# Side-chain replacements in an antibody Fv against an Lrp/AsnC family regulator

A helical tryptophan, the only one in the target sequence, marked the site studied on this Lrp/AsnC family transcriptional regulator from Paracoccaceae. An aspartate followed it directly, and a glutamate lay in the loop beyond. All structures were computed, and the effect of each replacement was inferred from prediction rather than measured.

Target sequence: MTCVFVQFRCTPGQTYAVANAIWDREVVSELYSTSGEFDLIAKVYIPDEADVGHYLSERLFDIPGIQRTLTTMTFKAF

Starting Fv: VH: EVKLVESGGDLVKPGGSLKLSCAASGFTFSERGMSWVRQTPDKRLEWVATIFPLGILTYYPDSVKGRFTISRDNAKNTLYLQIDSLKSEDTAIYFCARGTGKSGFAYWGQGTSVTVSS VL: DIVMTQSPATLSVTPGDRVSLSCRASQTIGYLLHWYQQKSHESPRLLIKFVSTLLSGIPSRFSGSGSGSDFTLSINSVEPEDVGVYYCQNSYDYPLTFGGGTKLEIK

This is the structural model for those sequences.
């Protein structure tokens, strides 16, 4: 399992709708609203053999209301 | 049509074990989280286990952790719950539910009855 | 563990009444709150997810409101088929927890 964090910038006024859709996809283990450049951050566990970009695109990035994303790979939990 | 059918409930003695099964159909099983929720005789609902689609991430409340093991066979579209070291307070109807519970549980089976009694 | 407290325990009403069922969390849980109806001898039925989103097929007389730690399920004109027990469920964090239920009955 590879752990990644995905940040989402949402269309103004649609952050809750996007968050609900993200939860409904049953891909993320944690989801939070954030300040700054992005509106949401999610924690996602991805199969070790999967292409991270393809895996996320198939399951999350087609949700209406997502304007852009930033995926952060992780290496070590403390 | 989403369908969940539980089986394996029985009358057992304290300290005993059971393995519950849930046969799933009407959706792509391997893409959905699955959970077990039980209802005790006093009608309280208690979540007891969740397993994520890959079968690796699992969660339990402290009341069952170490005694209950959730598992899934994605090739057979079947969810399992191994329940060990059974106590009288484990007496309940055990429901199979689709999802991780983060969006609620929209689909439930009919339940299977587990009674723990001397 | 987040404790979900529902009140009243039992609510006896006349058809056509407007009713409100309360659910309170022991800490803030945002909007991660869901409502269920369970009729006699049936499995629970999800009515509302994320506080206020009605599931498909749920009559519009049901509505949900609240945020943080205080939540309300409202039925604006109770019908006889609404008899049952209503549960709220927290999904803010594991363990997922349910309230103790409110029994709705007709006088």
């Amino acid at each position: 399992m590879t752990c990644v964090f995905v940040q989402f910038r949402c269309t103004p006024g649609q952050t809750y709708a996007v968050a609900n859709a993200i939860w409904d996809r049953e891909v993320v283990s944690e989801l939070y609203s954030t300040s700054g450049e992005f509106d949401l951050i999610a924690k996602v566990y991805i199969p070790d053999e999967a292409d991270v970009g393809h895996y996320l695109s198939e399951r999350l990035f087609d949700i209406p209301g997502i304007q852009r994303t930033l995926t952060t790979m992780t290496f070590k939990a403390f | 049509e989403v369908k969940l059918v539980e089986s394996g409930g029985d009358l057992v003695k304290p300290g005993g074990s059971l393995k519950l099964s849930c046969a799933a159909s009407g959706f792509t099983f391997s893409e959905r989280g699955m959970s077990w929720v039980r209802q005790t005789p006093d009608k309280r609902l208690e979540w007891v286990a969740t397993i994520f689609p890959l079968g690796i991430l699992t969660y339990y409340p402290d009341s069952v952790k170490g005694r209950f093991t959730i598992s899934r066979d994605n090739a057979k579209n079947t969810l399992y719950l191994q329940i060990d070291s059974l106590k009288s307070e484990d007496t309940a109807i055990y429901f199979c539910a689709r999802g991780t519970g983060k969006s609620g549980f929209a689909y439930w089976g009919q339940g299977t009855s587990v009674t723990v009694s001397s | 563990d987040i404790v979900m407290t529902q009140s009243p325990a039992t609510l006896s009403v006349t058809p056509g009444d407007r009713v409100s069922l309360s659910c309170r969390a022991s800490q803030t849980i945002g909007y991660l709150l869901h409502w269920y109806q369970q009729k006699s001898h049936e499995s629970p039925r999800l009515l509302i997810k994320f506080v206020s989103t009605l599931l498909s097929g749920i009559p519009s007389r049901f509505s949900g409101s609240g945020s943080g730690s205080d939540f309300t399920l409202s039925i604006n004109s109770v019908e006889p088929e609404d008899v049952g027990v209503y549960y709220c469920q927290n999904s803010y964090d594991y363990p997922l927890t349910f309230g103790g239920g409110t029994k709705l009955e007709i006088k």

Heavy-chain (HC) and light-chain (LC) residues are numbered sequentially along each chain, and residues without a chain label belong to the target. In the starting model, HC K102 and LC F50 lay against W23, LC K49 and HC S103 engaged D24, and the backbones of HC G33 and HC T100 hydrogen-bonded to E26. Each step was compared with the template, the best design up to that point.

## HC G33L and LC F50Y

Predicted binding, given HC G33L and LC F50Y, dropped sharply, and the template was kept. HC G33 had bonded to E26, and LC F50 had rested on N20 and W23, but the variant could not be placed reliably. The leucine may have crowded E26, although its effect could not be separated from that of the added hydroxyl.

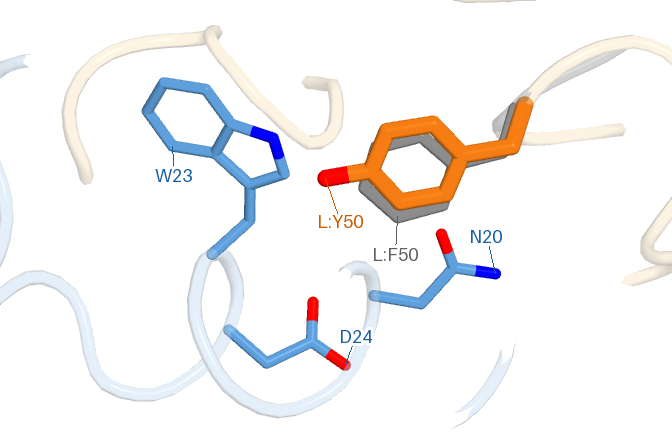
LC F50Y overlaid on the earlier pose near N20, W23 and D24, with the old side chain gray, the new one orange and target residues blue. The close-ups each come from a single predicted structure, whose polar contacts are dashed; the discussion ignores those that don't recur across predictions.

## HC I56H

HC I56H was evaluated next, and the prediction was favorable, making this variant the template. In the second HC loop, histidine contacted M1 just as isoleucine had, so the contacts did not explain the gain.

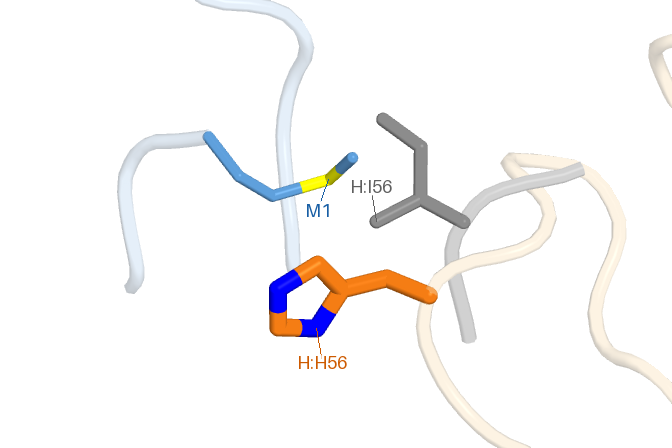
HC I56H beside target M1.

## HC L57E

HC L57E left the Fv predicted to bind about as tightly as before, and it was not adopted at this step. Glutamate preserved the leucine's packing against Y45 and added a hydrogen bond to S29. The cost of removing water from a carboxylate may have offset that bond.

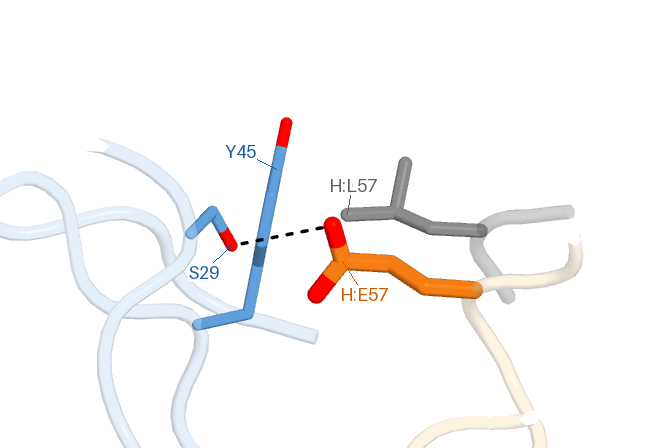
HC L57E with target S29 and Y45.

## HC P53H and LC K49T

The Fv carrying HC P53H and LC K49T underperformed the template in predicted binding and was set aside. Where the proline had only grazed E26, histidine lay against V27 and hydrogen-bonded to Y55. The framework residue LC K49, however, had formed a salt bridge with D24, whereas the short, neutral threonine made no lasting contact. Losing that charge pair may have outweighed the new contacts, but neither replacement was tested alone.

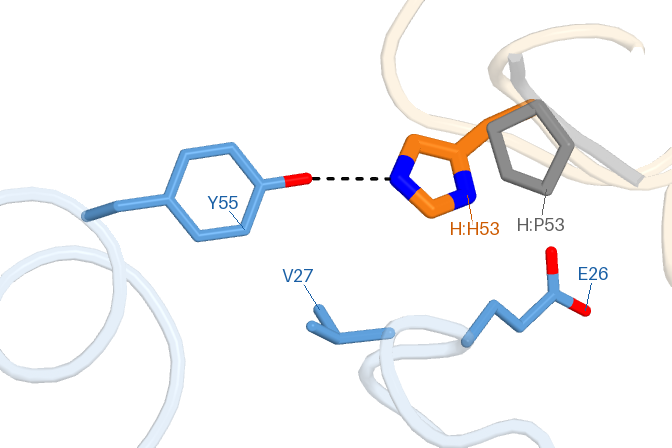
HC P53H with target E26, V27 and Y55.

## HC L57E and HC K102R

With HC L57E and HC K102R together, predicted binding rose sharply, and both entered the template. HC E57 still lay against Y45. In the third HC loop, arginine kept the lysine's contact with W23 and added a hydrogen bond to the S29 backbone, plausibly because its flat guanidinium group can both cover a ring and donate bonds.

The second HC loop also adjusted. HC F52 exchanged S29 for V28, HC L54 left M1, and HC H56 gained contact with P47 and a hydrogen bond to the Y45 backbone. Because HC L57E alone had been neutral, the arginine was the likely source of the gain, alone or in combination.

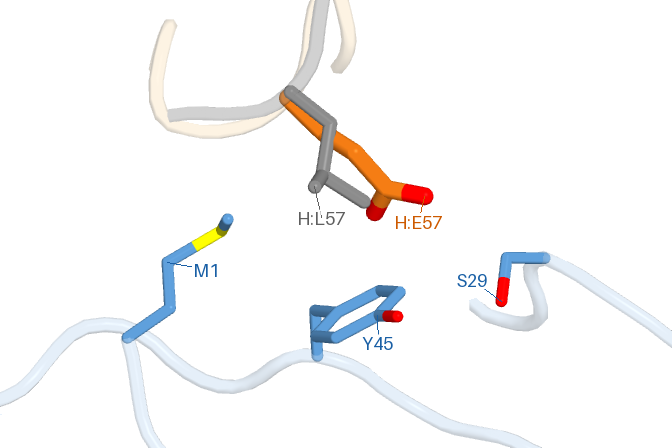
HC L57E with target M1, S29 and Y45, the old binder overlaid on the new pose.

## HC A106D

The computed effect of HC A106D on binding was favorable, and it was carried forward. Neither alanine nor aspartate made a persistent target contact from this position in the third HC loop. The contacts therefore offered no explanation, although an indirect effect on loop shape was possible.

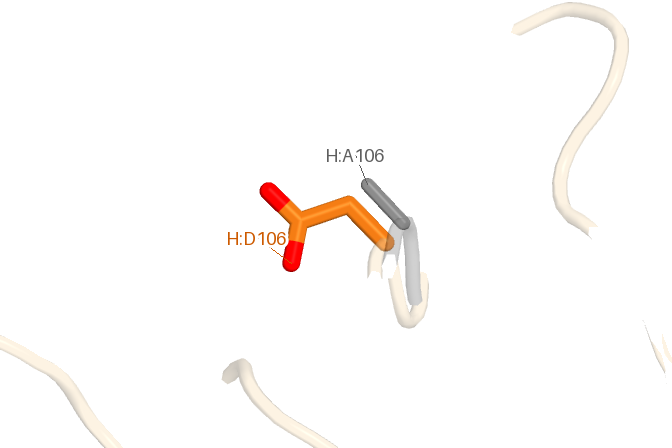
HC A106D, with no target residue near enough to draw.

## HC E57L

Put simply, the reversion HC E57L left the modelled grip about the same, and the template retained glutamate. Leucine kept the contact with Y45 and also reached M1. This second neutral exchange suggested that the charge mattered little here, and that HC K102R had supplied the earlier gain.

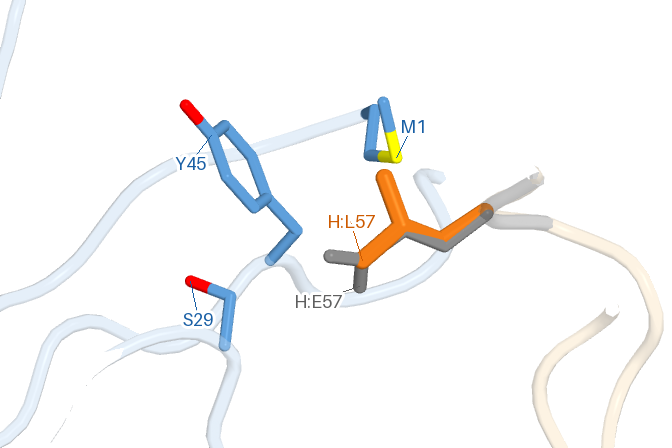
HC E57L with target M1, S29 and Y45.

## LC F50I

The variant bearing LC F50I fell far short of the template in predicted binding and was discarded. From the second LC loop, phenylalanine had spanned N20 and W23, but isoleucine reached only N20. HC S103 also lost its hydrogen bond to the D24 backbone. Hydrophobicity alone was apparently insufficient, and the reach and flat face of the ring seemed to matter beside the tryptophan.

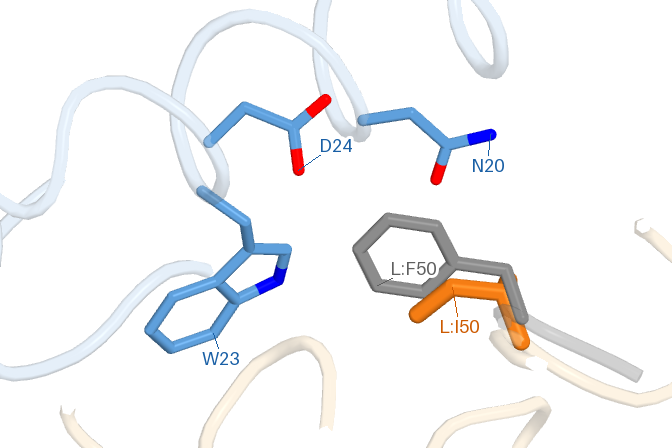
LC F50I with target N20, W23 and D24.

## HC F52R

Modelled binding, given HC F52R, dropped steeply, so phenylalanine stayed. Its ring had rested on E26 and V28, whereas arginine hydrogen-bonded to the backbones of V27 and V28 and lay against S29. HC L54 regained M1, but HC H56 lost both Y45 and P47, and HC T100 no longer packed against E26. The new polar bonds seemed to come at the expense of the surrounding fit.

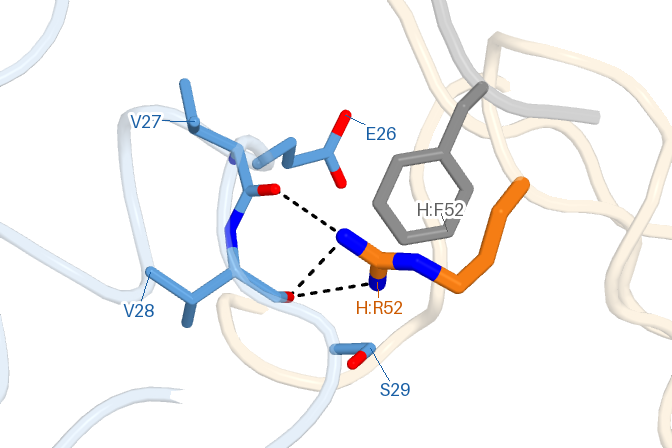
HC F52R with target E26, V27, V28 and S29.

## HC G33Y and HC S103Y

HC G33Y and HC S103Y were assessed together, and the prediction was strongly unfavorable; neither was kept. The glycine had bonded to E26, and the serine to both the side chain and backbone of D24. With two tyrosines, no dependable binding arrangement emerged. Large rings probably overfilled one or both close approaches to these acidic residues.

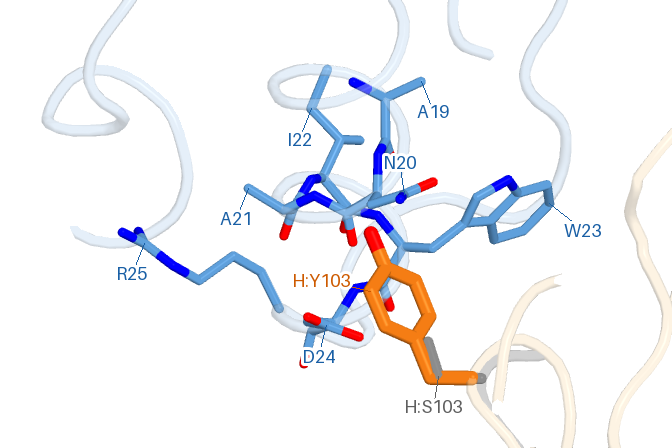
HC S103Y overlaid on the earlier pose, beside target residues A19 to R25.

## HC H56N

HC H56N was predicted to make the Fv hold the target less tightly, and histidine was retained. Asparagine still touched M1 but gave up P47 and the bond to the Y45 backbone. Elsewhere, HC R102 lost its bond to S29, LC L32 left W23, and HC F52 moved from V28 to S29. New contacts from HC L54 to M1 and from HC S103 to the W23 backbone evidently did not compensate. Since histidine had outperformed both isoleucine and asparagine, its combination of ring surface and polarity appeared useful.

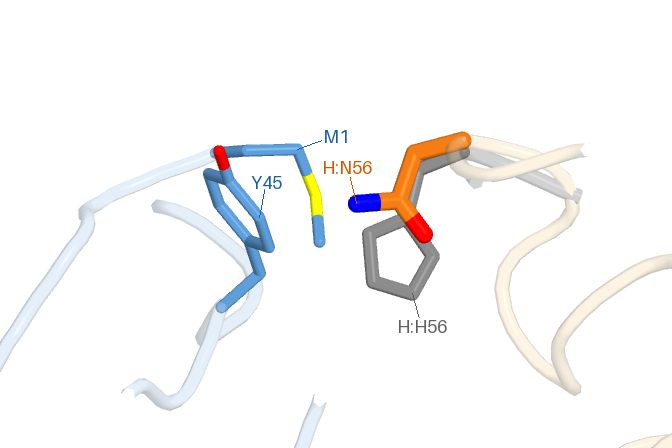
HC H56N with target M1 and Y45, the old binder overlaid on the new pose.

## HC E31D

The Fv carrying HC E31D roughly matched the template in predicted binding and was not taken forward. In the first HC loop, glutamate had only brushed E26, and aspartate was similarly marginal beside R25 and E26. HC L54 lost its contact with P47 at no evident cost. The length of this peripheral acidic side chain seemed unimportant.

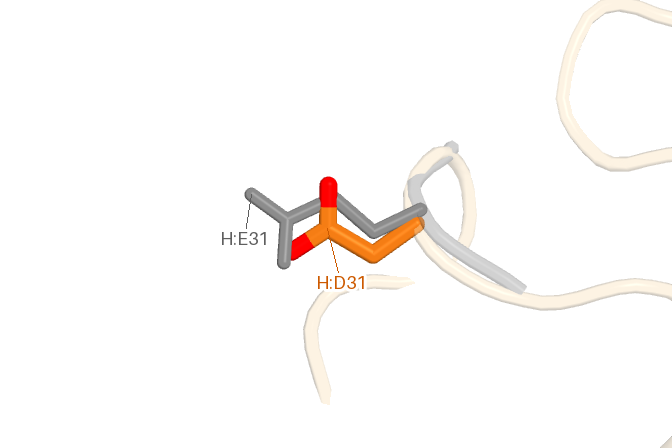
HC E31D, with no target residue within drawing distance.

## HC G99K

With HC G99K, expected binding fell sharply, and the template stood. The glycine had made only glancing contact with E26, yet the lysine variant yielded no trustworthy complex. Next to HC T100, whose backbone bonded to E26, glycine may have provided space or a loop conformation that lysine could not, despite its complementary charge.

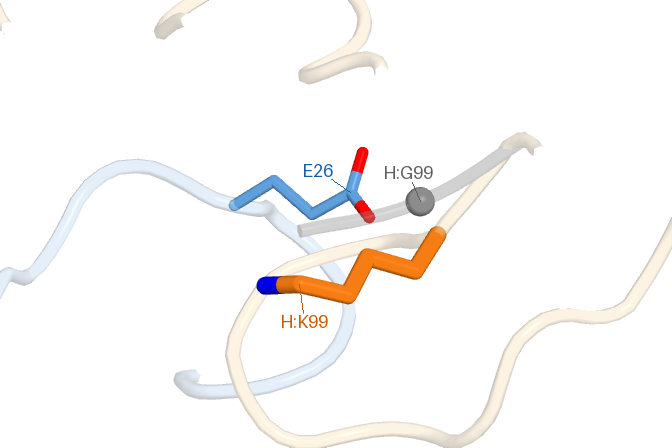
HC G99K overlaid on the earlier pose, near target E26.

## HC G33R

HC G33R was examined alone, and its predicted effect was strongly unfavorable, so glycine remained. The template's backbone bond to E26 could not be followed in the variant, whose placement was uncertain. Every variant with leucine, tyrosine or arginine here had now fared badly. Only this one isolated the position, but all were consistent with a lack of room for a large side chain.

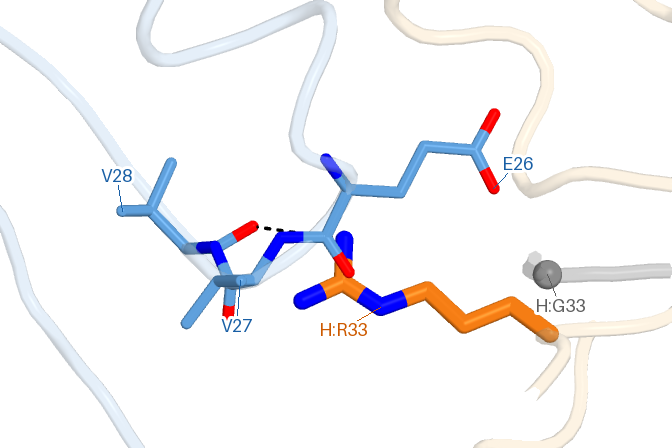
HC G33R with target E26, V27 and V28.

## HC F52W

In short, HC F52W loosened the predicted hold on the target and was not retained. Phenylalanine had fitted against E26 and V28, whereas tryptophan merely skimmed the stretch from E26 to S29. Together with the arginine result, this suggested a surface suited to a compact aromatic ring.

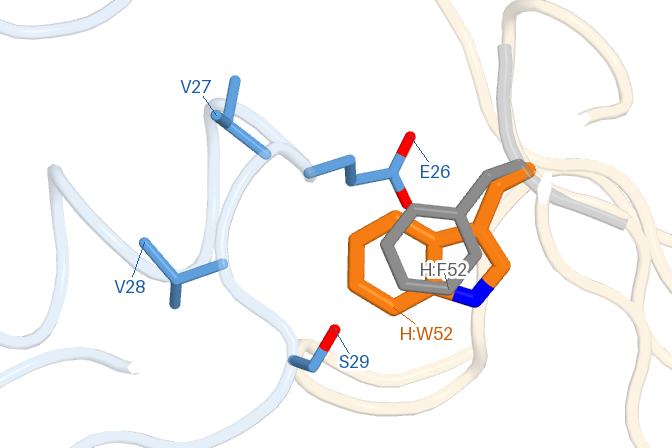
HC F52W with target E26, V27, V28 and S29.

## The final design and the preferences of the site

The best design combined HC I56H, HC L57E, HC K102R and HC A106D with an unchanged LC. It was predicted to bind far better than the starting Fv, and its interface was modelled with confidence.

Final Fv: VH: EVKLVESGGDLVKPGGSLKLSCAASGFTFSERGMSWVRQTPDKRLEWVATIFPLGHETYYPDSVKGRFTISRDNAKNTLYLQIDSLKSEDTAIYFCARGTGRSGFDYWGQGTSVTVSS VL: DIVMTQSPATLSVTPGDRVSLSCRASQTIGYLLHWYQQKSHESPRLLIKFVSTLLSGIPSRFSGSGSGSDFTLSINSVEPEDVGVYYCQNSYDYPLTFGGGTKLEIK

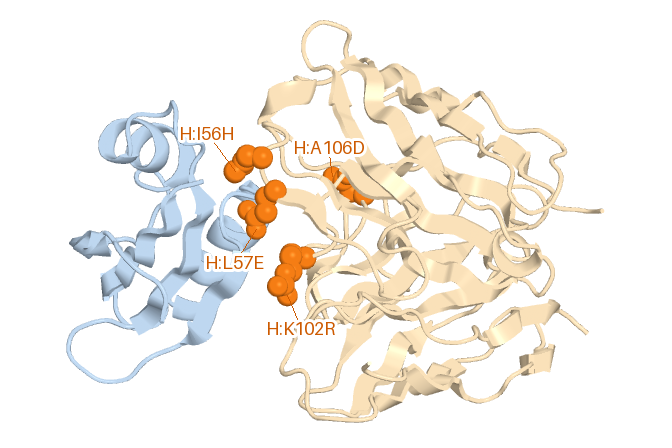
The final complex, with the target pale blue, the binder pale orange and side chains that differ from the start as orange spheres.

Around W23, the predictions favored arginine at HC 102, which also reached the S29 backbone, and phenylalanine at LC 50. LC Y31 and LC L32 contacted the same helix but were never varied. In the second HC loop, they favored phenylalanine at HC 52 against E26 and V28, and histidine at HC 56 against M1, Y45 and P47. Aspartate was preferred at HC 106 without steady contact, while HC 57 accepted leucine or glutamate and HC 31 either acidic residue.

The favored design met each of the site's acidic residues with a positive charge and close hydrogen bonds. D24 paired with LC K49 and HC S103, both varied only in double replacements, and E26 with HC R32 and the backbones of HC G33 and HC T100. The predictions argued against bulk at HC G33 and HC G99, against removing the ring at LC 50 or HC 56, and against a larger or charged side chain at HC 52, even one that added hydrogen bonds.